Researcher: The target is a fimbrial protein domain-containing protein from Enterobacterales, possibly just one domain of it. The site is a patch of strands and adjoining loops, and the binder is a 76-residue minibinder.

Target sequence: MVRQTGRILVLAGGMLLSPWLTAAENMTFHGTLIENPPCEINGGEPVEIDFGDVGVNKVDGQNYAQTFTIIYDCEGTSTDKVLRYLGAATAFDTAAVQSNIADFGIQLRSKSNEGVLTAFVVGTTIPIPSYLGSSTFVATPVKKAGAELSEGAFTSAATLQLEYP

Starting design: GAEDDGFSFNYNPNSGDPMLNLLLYLEYLVDKYGSVSDEEIRRLAREFLGDDMSEKAFRALIRYAERYAERRRARQ

Co-folded model of the target and the binder:
Amino acid sequence: MVRQTGRILVLAGGMLLSPWLTAAENMTFHGTLIENPPCEINGGEPVEIDFGDVGVNKVDGQNYAQTFTIIYDCEGTSTDKVLRYLGAATAFDTAAVQSNIADFGIQLRSKSNEGVLTAFVVGTTIPIPSYLGSSTFVATPVKKAGAELSEGAFTSAATLQLEYP
Amino acid sequence: GAEDDGFSFNYNPNSGDPMLNLLLYLEYLVDKYGSVSDEEIRRLAREFLGDDMSEKAFRALIRYAERYAERRRARQ
């Protein structure tokens, strides 16, 4: 009975070591632990608003308003977020970011589903519920009351950033 | 005729928000037909937004339409 004697000795030494090592190494798992999945606005495309020619005497906080819409692209999330408005605020309008022209900036207002416009104060957030796929805003040239604006090309920049609360 | 499609030549002159116009049209197509193909979304995105969009931006629009279609079915 070679099998009985050989299996006792082989089982005690060889088979316990060999099957354990082979079985333990035949599967591999890979991944990255993250707290929240990444979110992008417009697939990472910048929002560019060209106001064209803006009359220095026609800047009144209403003229030249431009409506724009962004889409949210979040990987596999249904979690509520906030949208933060970042930039260098003007001294005369807390919802406006500075431009390269003194006393002149670009105001941002958010637009609700009901069409209500609300000033978006620089540095603050608005809620973005998990079900919301897009948001609409109005960008408007503004100036300090009584200012005489310099002519010239203007630029202004801000950041809209999705955050998990 | 093909040149009188209406969608390619009849943009809304009262709207300065091409992204909003595209999203509303995608929602209309989903509401009417249940879905919009990836190829049609790419064609419409170029029509409304121009030819220089990144592939990531196209996929974001495709996912937007898919999520809208899912929400619409959940309401039924």
């Amino acid at each position: 009975m070679v099998r009985q004697t050989g299996r006792i000795l082989v089982l005690a030494g060889g088979m316990l070591l060999s099957p354990w090592l082979t079985a333990a190494e035949n599967m591999t798992f890979h991944g990255t632990l993250i707290e929240n999945p990444p979110c992008e606005i417009n697939g990472g495309e910048p929002v560019e608003i060209d106001f064209g020619d803006v009359g220095v005497n026609k800047v009144d906080g209403q003229n030249y308003a431009q409506t724009f819409t962004i889409i949210y692209d979040c990987e596999g999330t249904s979690t509520d977020k906030v949208l933060r408005y970042l930039g260098a605020a003007t001294a005369f309008d807390t919802a406006a970011v500075q431009s390269n022209i003194a006393d002149f900036g670009i105001q941002l207002r958010s637009k609700s589903n009901e069409g209500v416009l609300t000033a978006f104060v620089v540095g603050t957030t608005i809620p973005i519920p998990s079900y919301l796929g897009s948001s609409t805003f109005v960008a408007t040239p503004v100036k300090k009351a009584g200012a005489e604006l310099s002519e010239g090309a203007f630029t202004s920049a801000a950041t809209l950033q999705l955050e998990y609360p | 005729g093909a040149e009188d499609d209406g969608f390619s030549f009849n943009y809304n002159p009262n709207s300065g928000d091409p992204m909003l116009n595209l999203l509303l049209y995608l929602e209309y197509l989903v509401d009417k037909y249940g879905s919009v193909s990836d190829e049609e979304i790419r064609r419409l995105a170029r029509e409304f937004l121009g030819d220089d969009m990144s592939e990531k931006a196209f996929r974001a629009l495709i996912r937007y339409a898919e999520r809208y279609a899912e929400r619409r079915r959940a309401r039924q």

How do they meet?

Modeller: The structures here are computed, so every effect on binding is a prediction, not a measurement. Binder D17, in a loop, lies against target T67, F68 and T69, hydrogen bonding to the F68 backbone and to T69. In binder helix 1, M19 meets target T69 and L23 meets target I71. Binder S54 hydrogen bonds to target E45. Along binder helix 3, K56 and R63 form salt bridges with target E40 and D73, while A57, A60, L61, Y64 and R67 add further contacts.

Researcher: What happens with L61Y and R63M?

Modeller: The pair is a large predicted loss. Binder Y61 still touches target I71, but M63 gives up the salt bridge to target D73, and the binder shifts. Either the missing charge or the bulkier ring could be responsible.

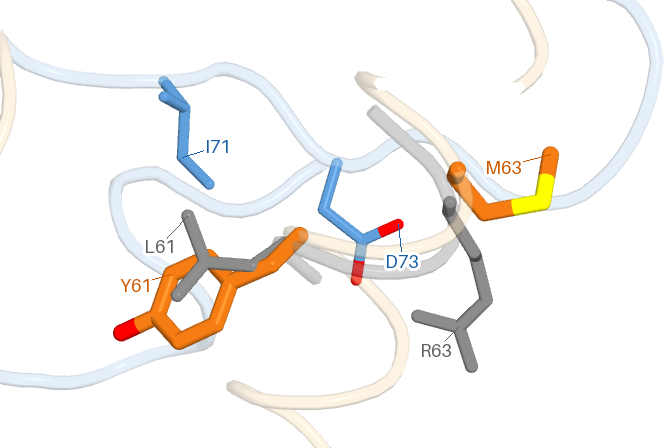
L61Y and R63M near target I71 and D73, with old side chains gray, new ones orange and target residues blue. These views use one predicted model apiece and draw its polar contacts as dashes; a bond that most other predictions lack is treated as absent in the text.

Researcher: And L20V with K56M, on the starting design?

Modeller: That variant is far less likely to bind, by the model. Methionine cannot keep the salt bridge to target E40. The binder docks differently, with M56 against target V47 and F68, and V20 grazing target Y131 to G133. The lost charge is a plausible cause, though it is not isolated.

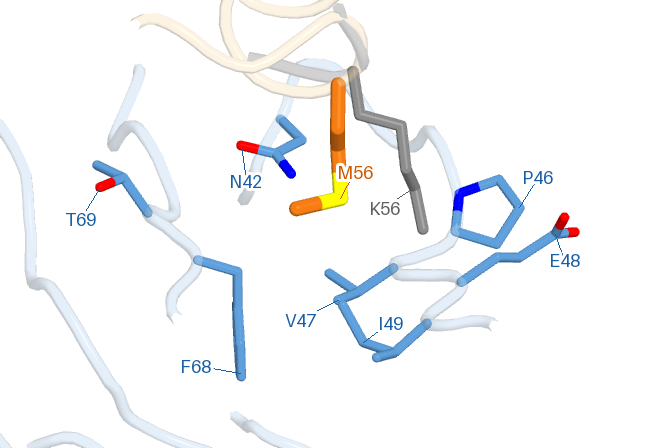
K56M near target V47 and F68, with the old binder laid onto the new pose.

Researcher: What about D52G and A57L?

Modeller: They give a predicted gain, and both are carried forward. Binder A57 touches only target E45, whereas leucine also reaches target N42 and I71. Binder A60 gains contact with that isoleucine too, and G52 brushes target E45. Leucine may fill spare room, and removing D52 may ease repulsion from an acidic patch.

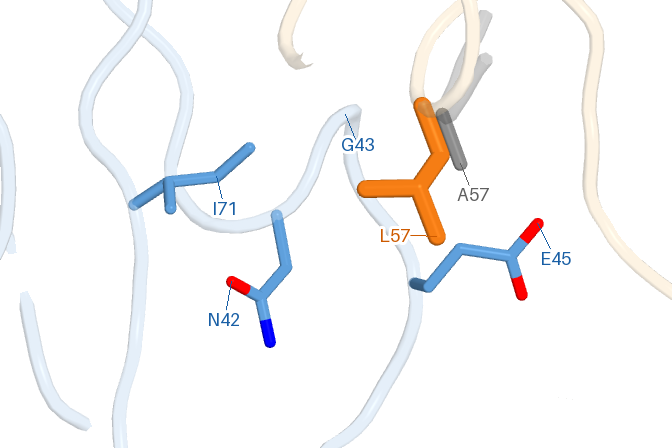
A57L among target N42, G43, E45 and I71.

Researcher: How do D17N and L23K compare with that new best design so far?

Modeller: The variant is predicted to bind much more weakly. Binder N17 keeps the hydrogen bonds to target T69 but loses contact with target F68. Binder K23 leaves target I71 for S134, and binder S54 sits less closely against target E45. Neutralizing the aspartate and charging a hydrophobic position could each be costly.

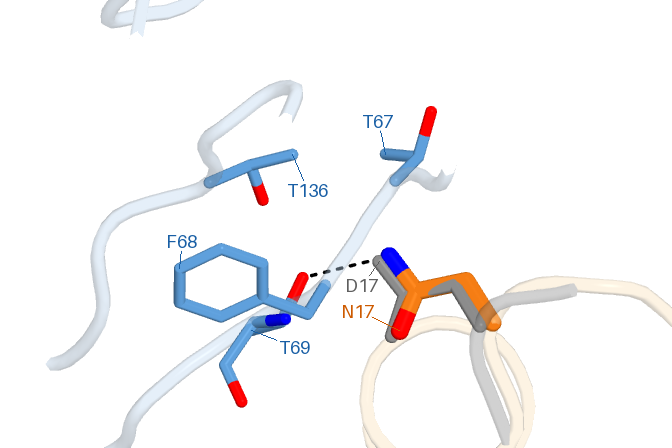
D17N beside target T67, F68 and T69.

Researcher: What does Y64Q do alone?

Modeller: It is inferior by the score. Glutamine still touches target G133, but the binder moves: its L23 and L57 lose target I71, and L57 also loses target E45. The ring may help seat helix 3.

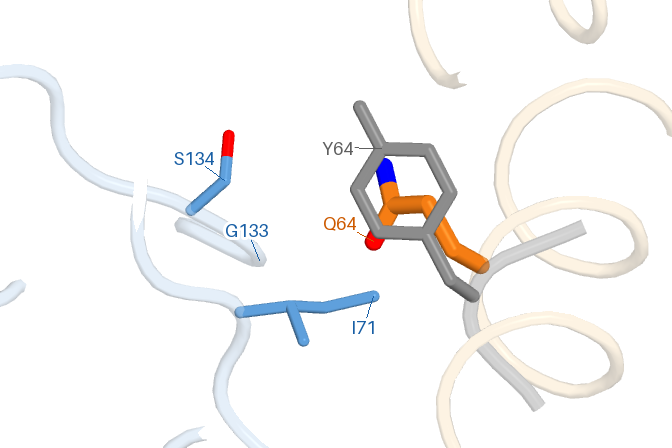
Y64Q near target I71, G133 and S134.

Researcher: Suppose the replacements are D17Y and L23I.

Modeller: The predicted loss is large. Binder Y17 retains only target T67, without the hydrogen bonds to target T69. Binder I23 still meets target I71, but in the shifted pose binder L57 and A60 do not. New contacts, from binder F9 to target F51 and binder Y64 to target I71, apparently fail to compensate.

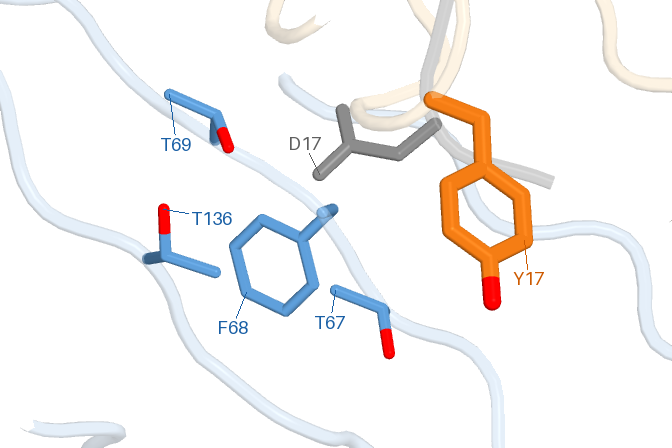
D17Y beside target T67, F68 and T69.

Researcher: How does G16A with D17E fare?

Modeller: By the score, it is far inferior. Binder A16 loses glycine's light touch on target T67, E17 touches only that threonine, and binder M19 loses target I71, which it reaches in the best design so far. The charge survives but the hydrogen bonds do not, suggesting that side-chain length or loop shape matters.

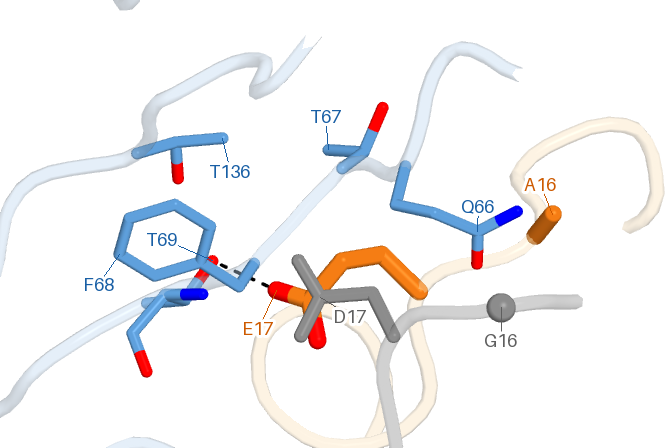
G16A and D17E near target Q66, T67, F68 and T69.

Researcher: What comes of M19E?

Modeller: Binding is far less likely, by the model. Binder M19 rests against target T69 and I71, but the variant cannot be placed reliably, so its contacts are unknown. A carboxylate would probably be expensive to bury against those side chains.

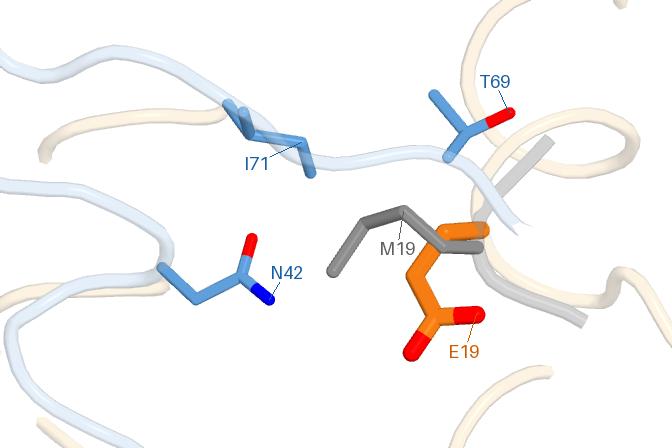
M19E with target N42, T69 and I71.

Researcher: And D17P together with L57F?

Modeller: Much weaker binding is predicted. Proline cannot supply aspartate's hydrogen bonds to target T69. Binder F57 keeps target N42 and E45, but as the pose shifts, it and binder A60 lose target I71, which binder Y64 now touches. Both parts of the interface change, so the cost cannot be assigned to either.

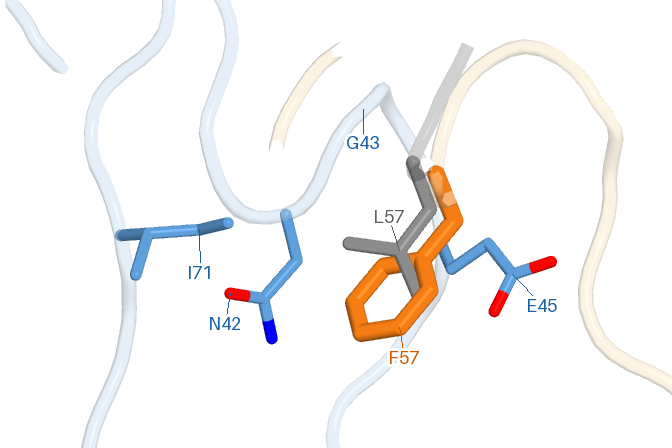
L57F among target N42, G43, E45 and I71.

Researcher: What about D17F by itself?

Modeller: It brings a large predicted loss. No dependable binding arrangement emerges, so there are no new contacts to interpret. A phenyl ring has no equivalent of the aspartate oxygens that can hydrogen bond to target T69, which may explain the result.

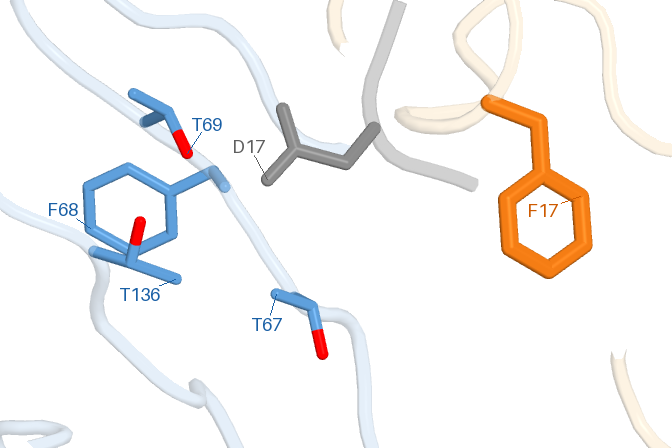
D17F laid onto the earlier design's pose, beside target T67, F68 and T69.

Researcher: How do Y64M and R67Y affect helix 3?

Modeller: This design is far inferior by the score. Binder M64 keeps the contact with target G133, while Y67 trades arginine's hydrogen bond to the target Y72 backbone for a glancing contact with target Y131. The binder shifts, and its D17 gains a hydrogen bond to the target F68 backbone. As with Y64Q, losing the ring may unsettle the helix, although R67Y could contribute.

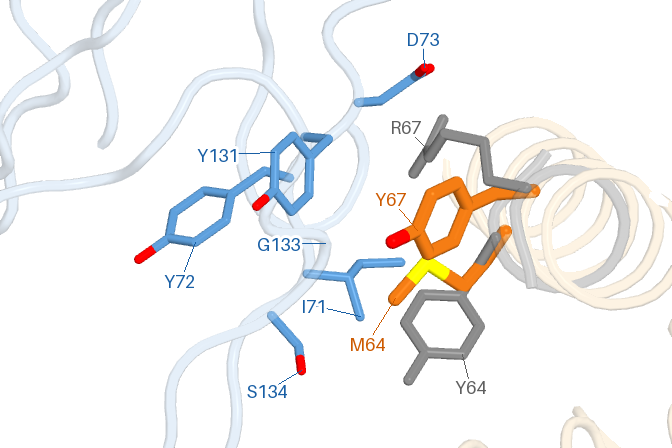
Y64M and R67Y near target Y72, Y131 and G133.

Researcher: What does the trial of L20I show?

Modeller: It is predicted to bind more weakly. Binder L20 only skims target T69 and T136, while isoleucine sits more fully against T69. The contacts do not explain the loss.

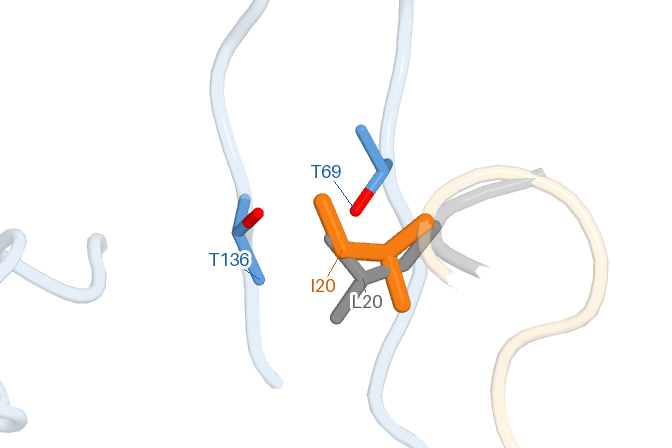
L20I beside target T69 and T136.

Researcher: And A60V?

Modeller: That replacement makes binding far less likely, by the model. Valine touches target I71 and D73, as alanine does. However, binder L23, L57 and L61 all lose target I71, while binder Y64 gains it. The branched side chain seems to act as a wedge, holding the leucines away.

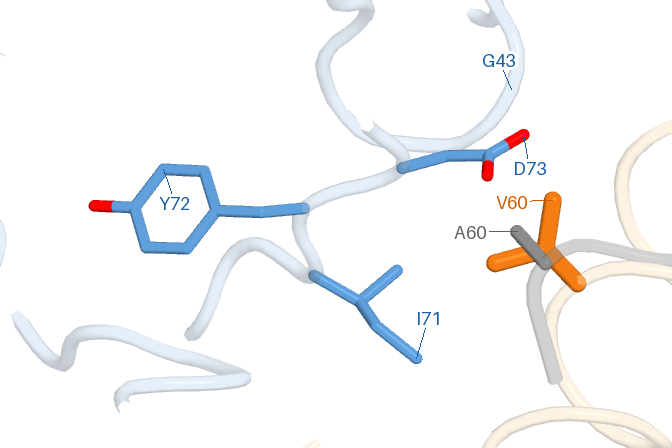
A60V near target G43, I71, Y72 and D73.

Researcher: What happens with M53R?

Modeller: It is predicted to bind more tightly, and joins D52G and A57L in the best design so far. In the binder loop before helix 3, methionine hardly reaches target E45, whereas arginine forms a salt bridge with it. A long, positive side chain appears to suit this acidic target loop.

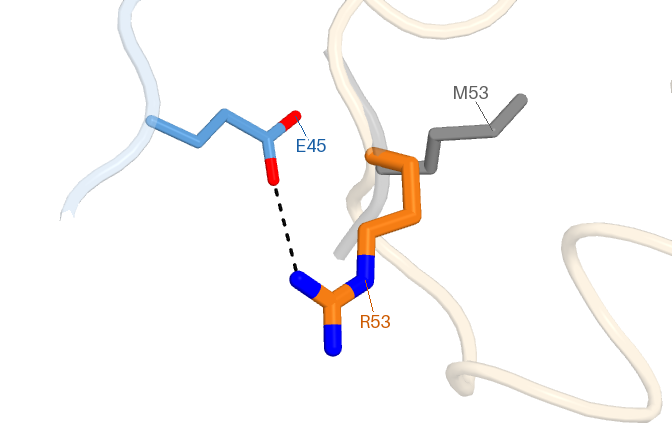
M53R beside target E45.

Researcher: From there, what do A2P and D17L do?

Modeller: They produce a large predicted loss. Binder position 2 has no lasting target contact in either form. Binder L17 keeps target T67 but loses F68 and the hydrogen bonds to T69. The binder shifts, its M19 leaving target I71 and its R67 gaining a hydrogen bond to the target Y72 backbone. The contacts point toward D17L, without separating the two.

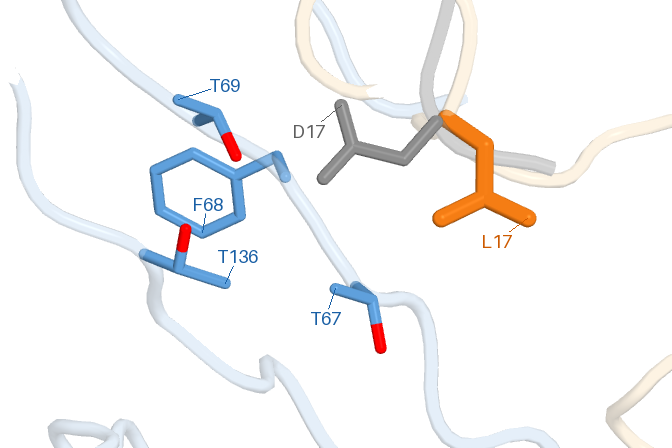
D17L beside target T67, F68 and T69.

Researcher: How about M19L and L20Q in helix 1?

Modeller: The pair is inferior by the score. Binder L19 keeps target T69 and I71 and adds I70, while Q20 remains peripheral. In the altered pose, binder S54 bonds to the target G43 backbone, binder R59 pairs with target D73, and binder Y64 reaches target I71. Binder L23 loses that isoleucine, which may matter more than the additions.

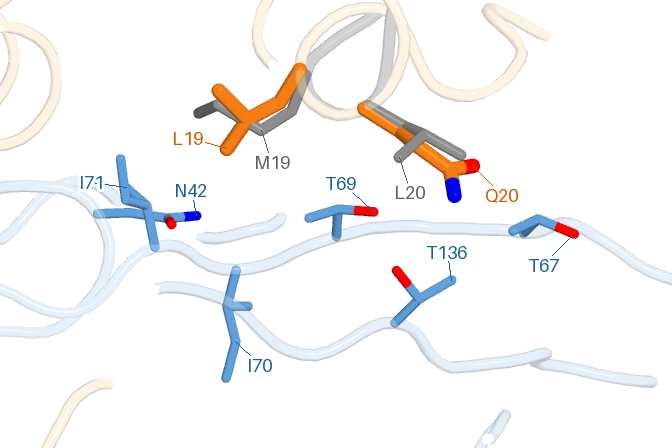
M19L and L20Q near target T67, T69, I70, I71 and T136.

Researcher: What about G16P with D17L?

Modeller: That design is predicted to bind much more weakly. Binder P16 brushes target T67 much as glycine does, while L17 again lacks the hydrogen bonds to target T69, and the binder shifts. Those missing bonds are a likely cause, though proline may also constrain the loop.

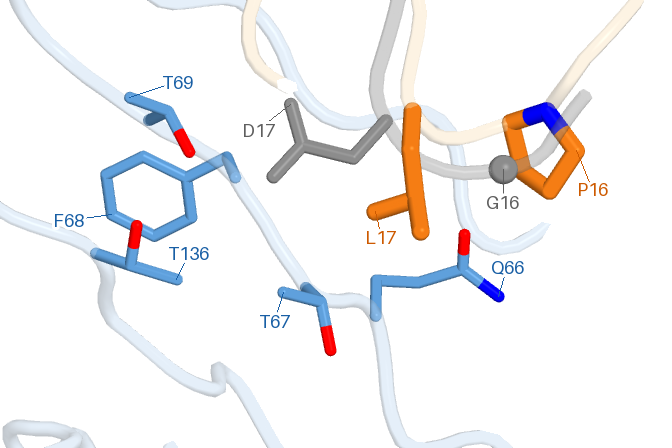
G16P and D17L near target Q66, T67, F68 and T69.

Researcher: And D17L alone?

Modeller: It too is a large predicted loss. Binder L17 touches target T67 and makes a backbone-to-backbone hydrogen bond with it, but loses target F68 and T69, while binder M19 loses target I71. This replacement is therefore enough for a large loss without either proline, probably because leucine cannot reproduce aspartate's polar contacts.

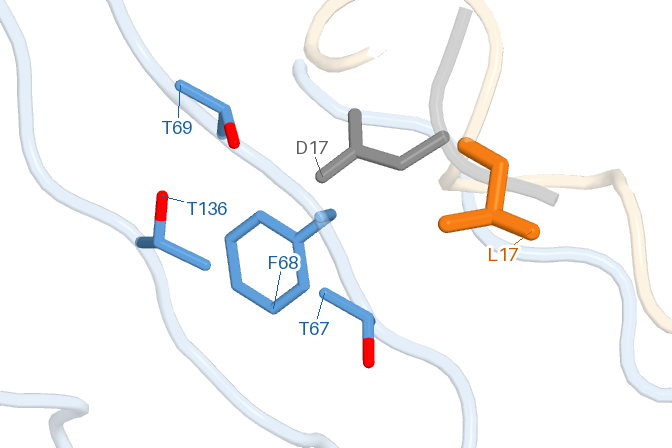
D17L with target T67, F68, T69 and T136.

Researcher: Which design is best overall?

Modeller: The one carrying D52G, M53R and A57L. It is far superior to the start by the score, and its interface is predicted with confidence.

Final design: GAEDDGFSFNYNPNSGDPMLNLLLYLEYLVDKYGSVSDEEIRRLAREFLGDGRSEKLFRALIRYAERYAERRRARQ

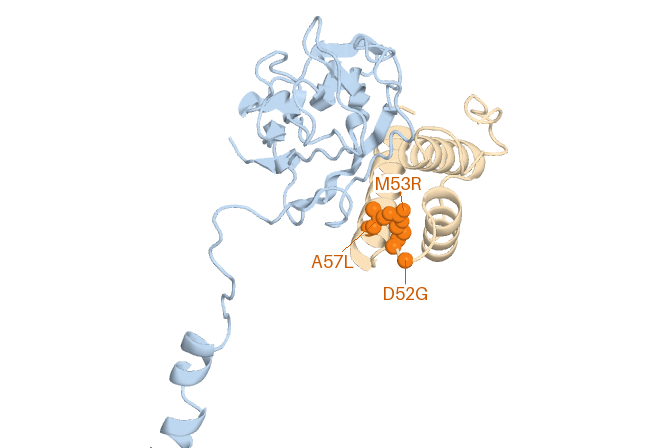
The whole final complex, with the target pale blue, the binder pale orange and the side chains that differ from the start as orange spheres.

Researcher: So what does this target want from a binder?

Modeller: The predictions favor aspartate at binder position 17, hydrogen bonded to the backbone and side chain of target T69. Every variant replacing it shows a large predicted loss, although only leucine and phenylalanine appear as single replacements.

Around target I71, they favor a close hydrophobic group of binder M19, L23, L57 and L61, with a small alanine at 60 and tyrosine at 64 beside target G133. For the acidic residues, they favor positive partners: binder R53 for target E45, binder K56 for target E40, and binder R63 for target D73. Of these, only R53 is supported by a single replacement. Binder S54 adds hydrogen bonding to target E45.

The predictions argue against putting charge into the hydrophobic group, adding bulk at binder position 60, or removing the ring at 64, and less directly against giving up the salt bridges. An extra contact is not enough to improve a design, especially when it displaces existing ones around target T69 and I71.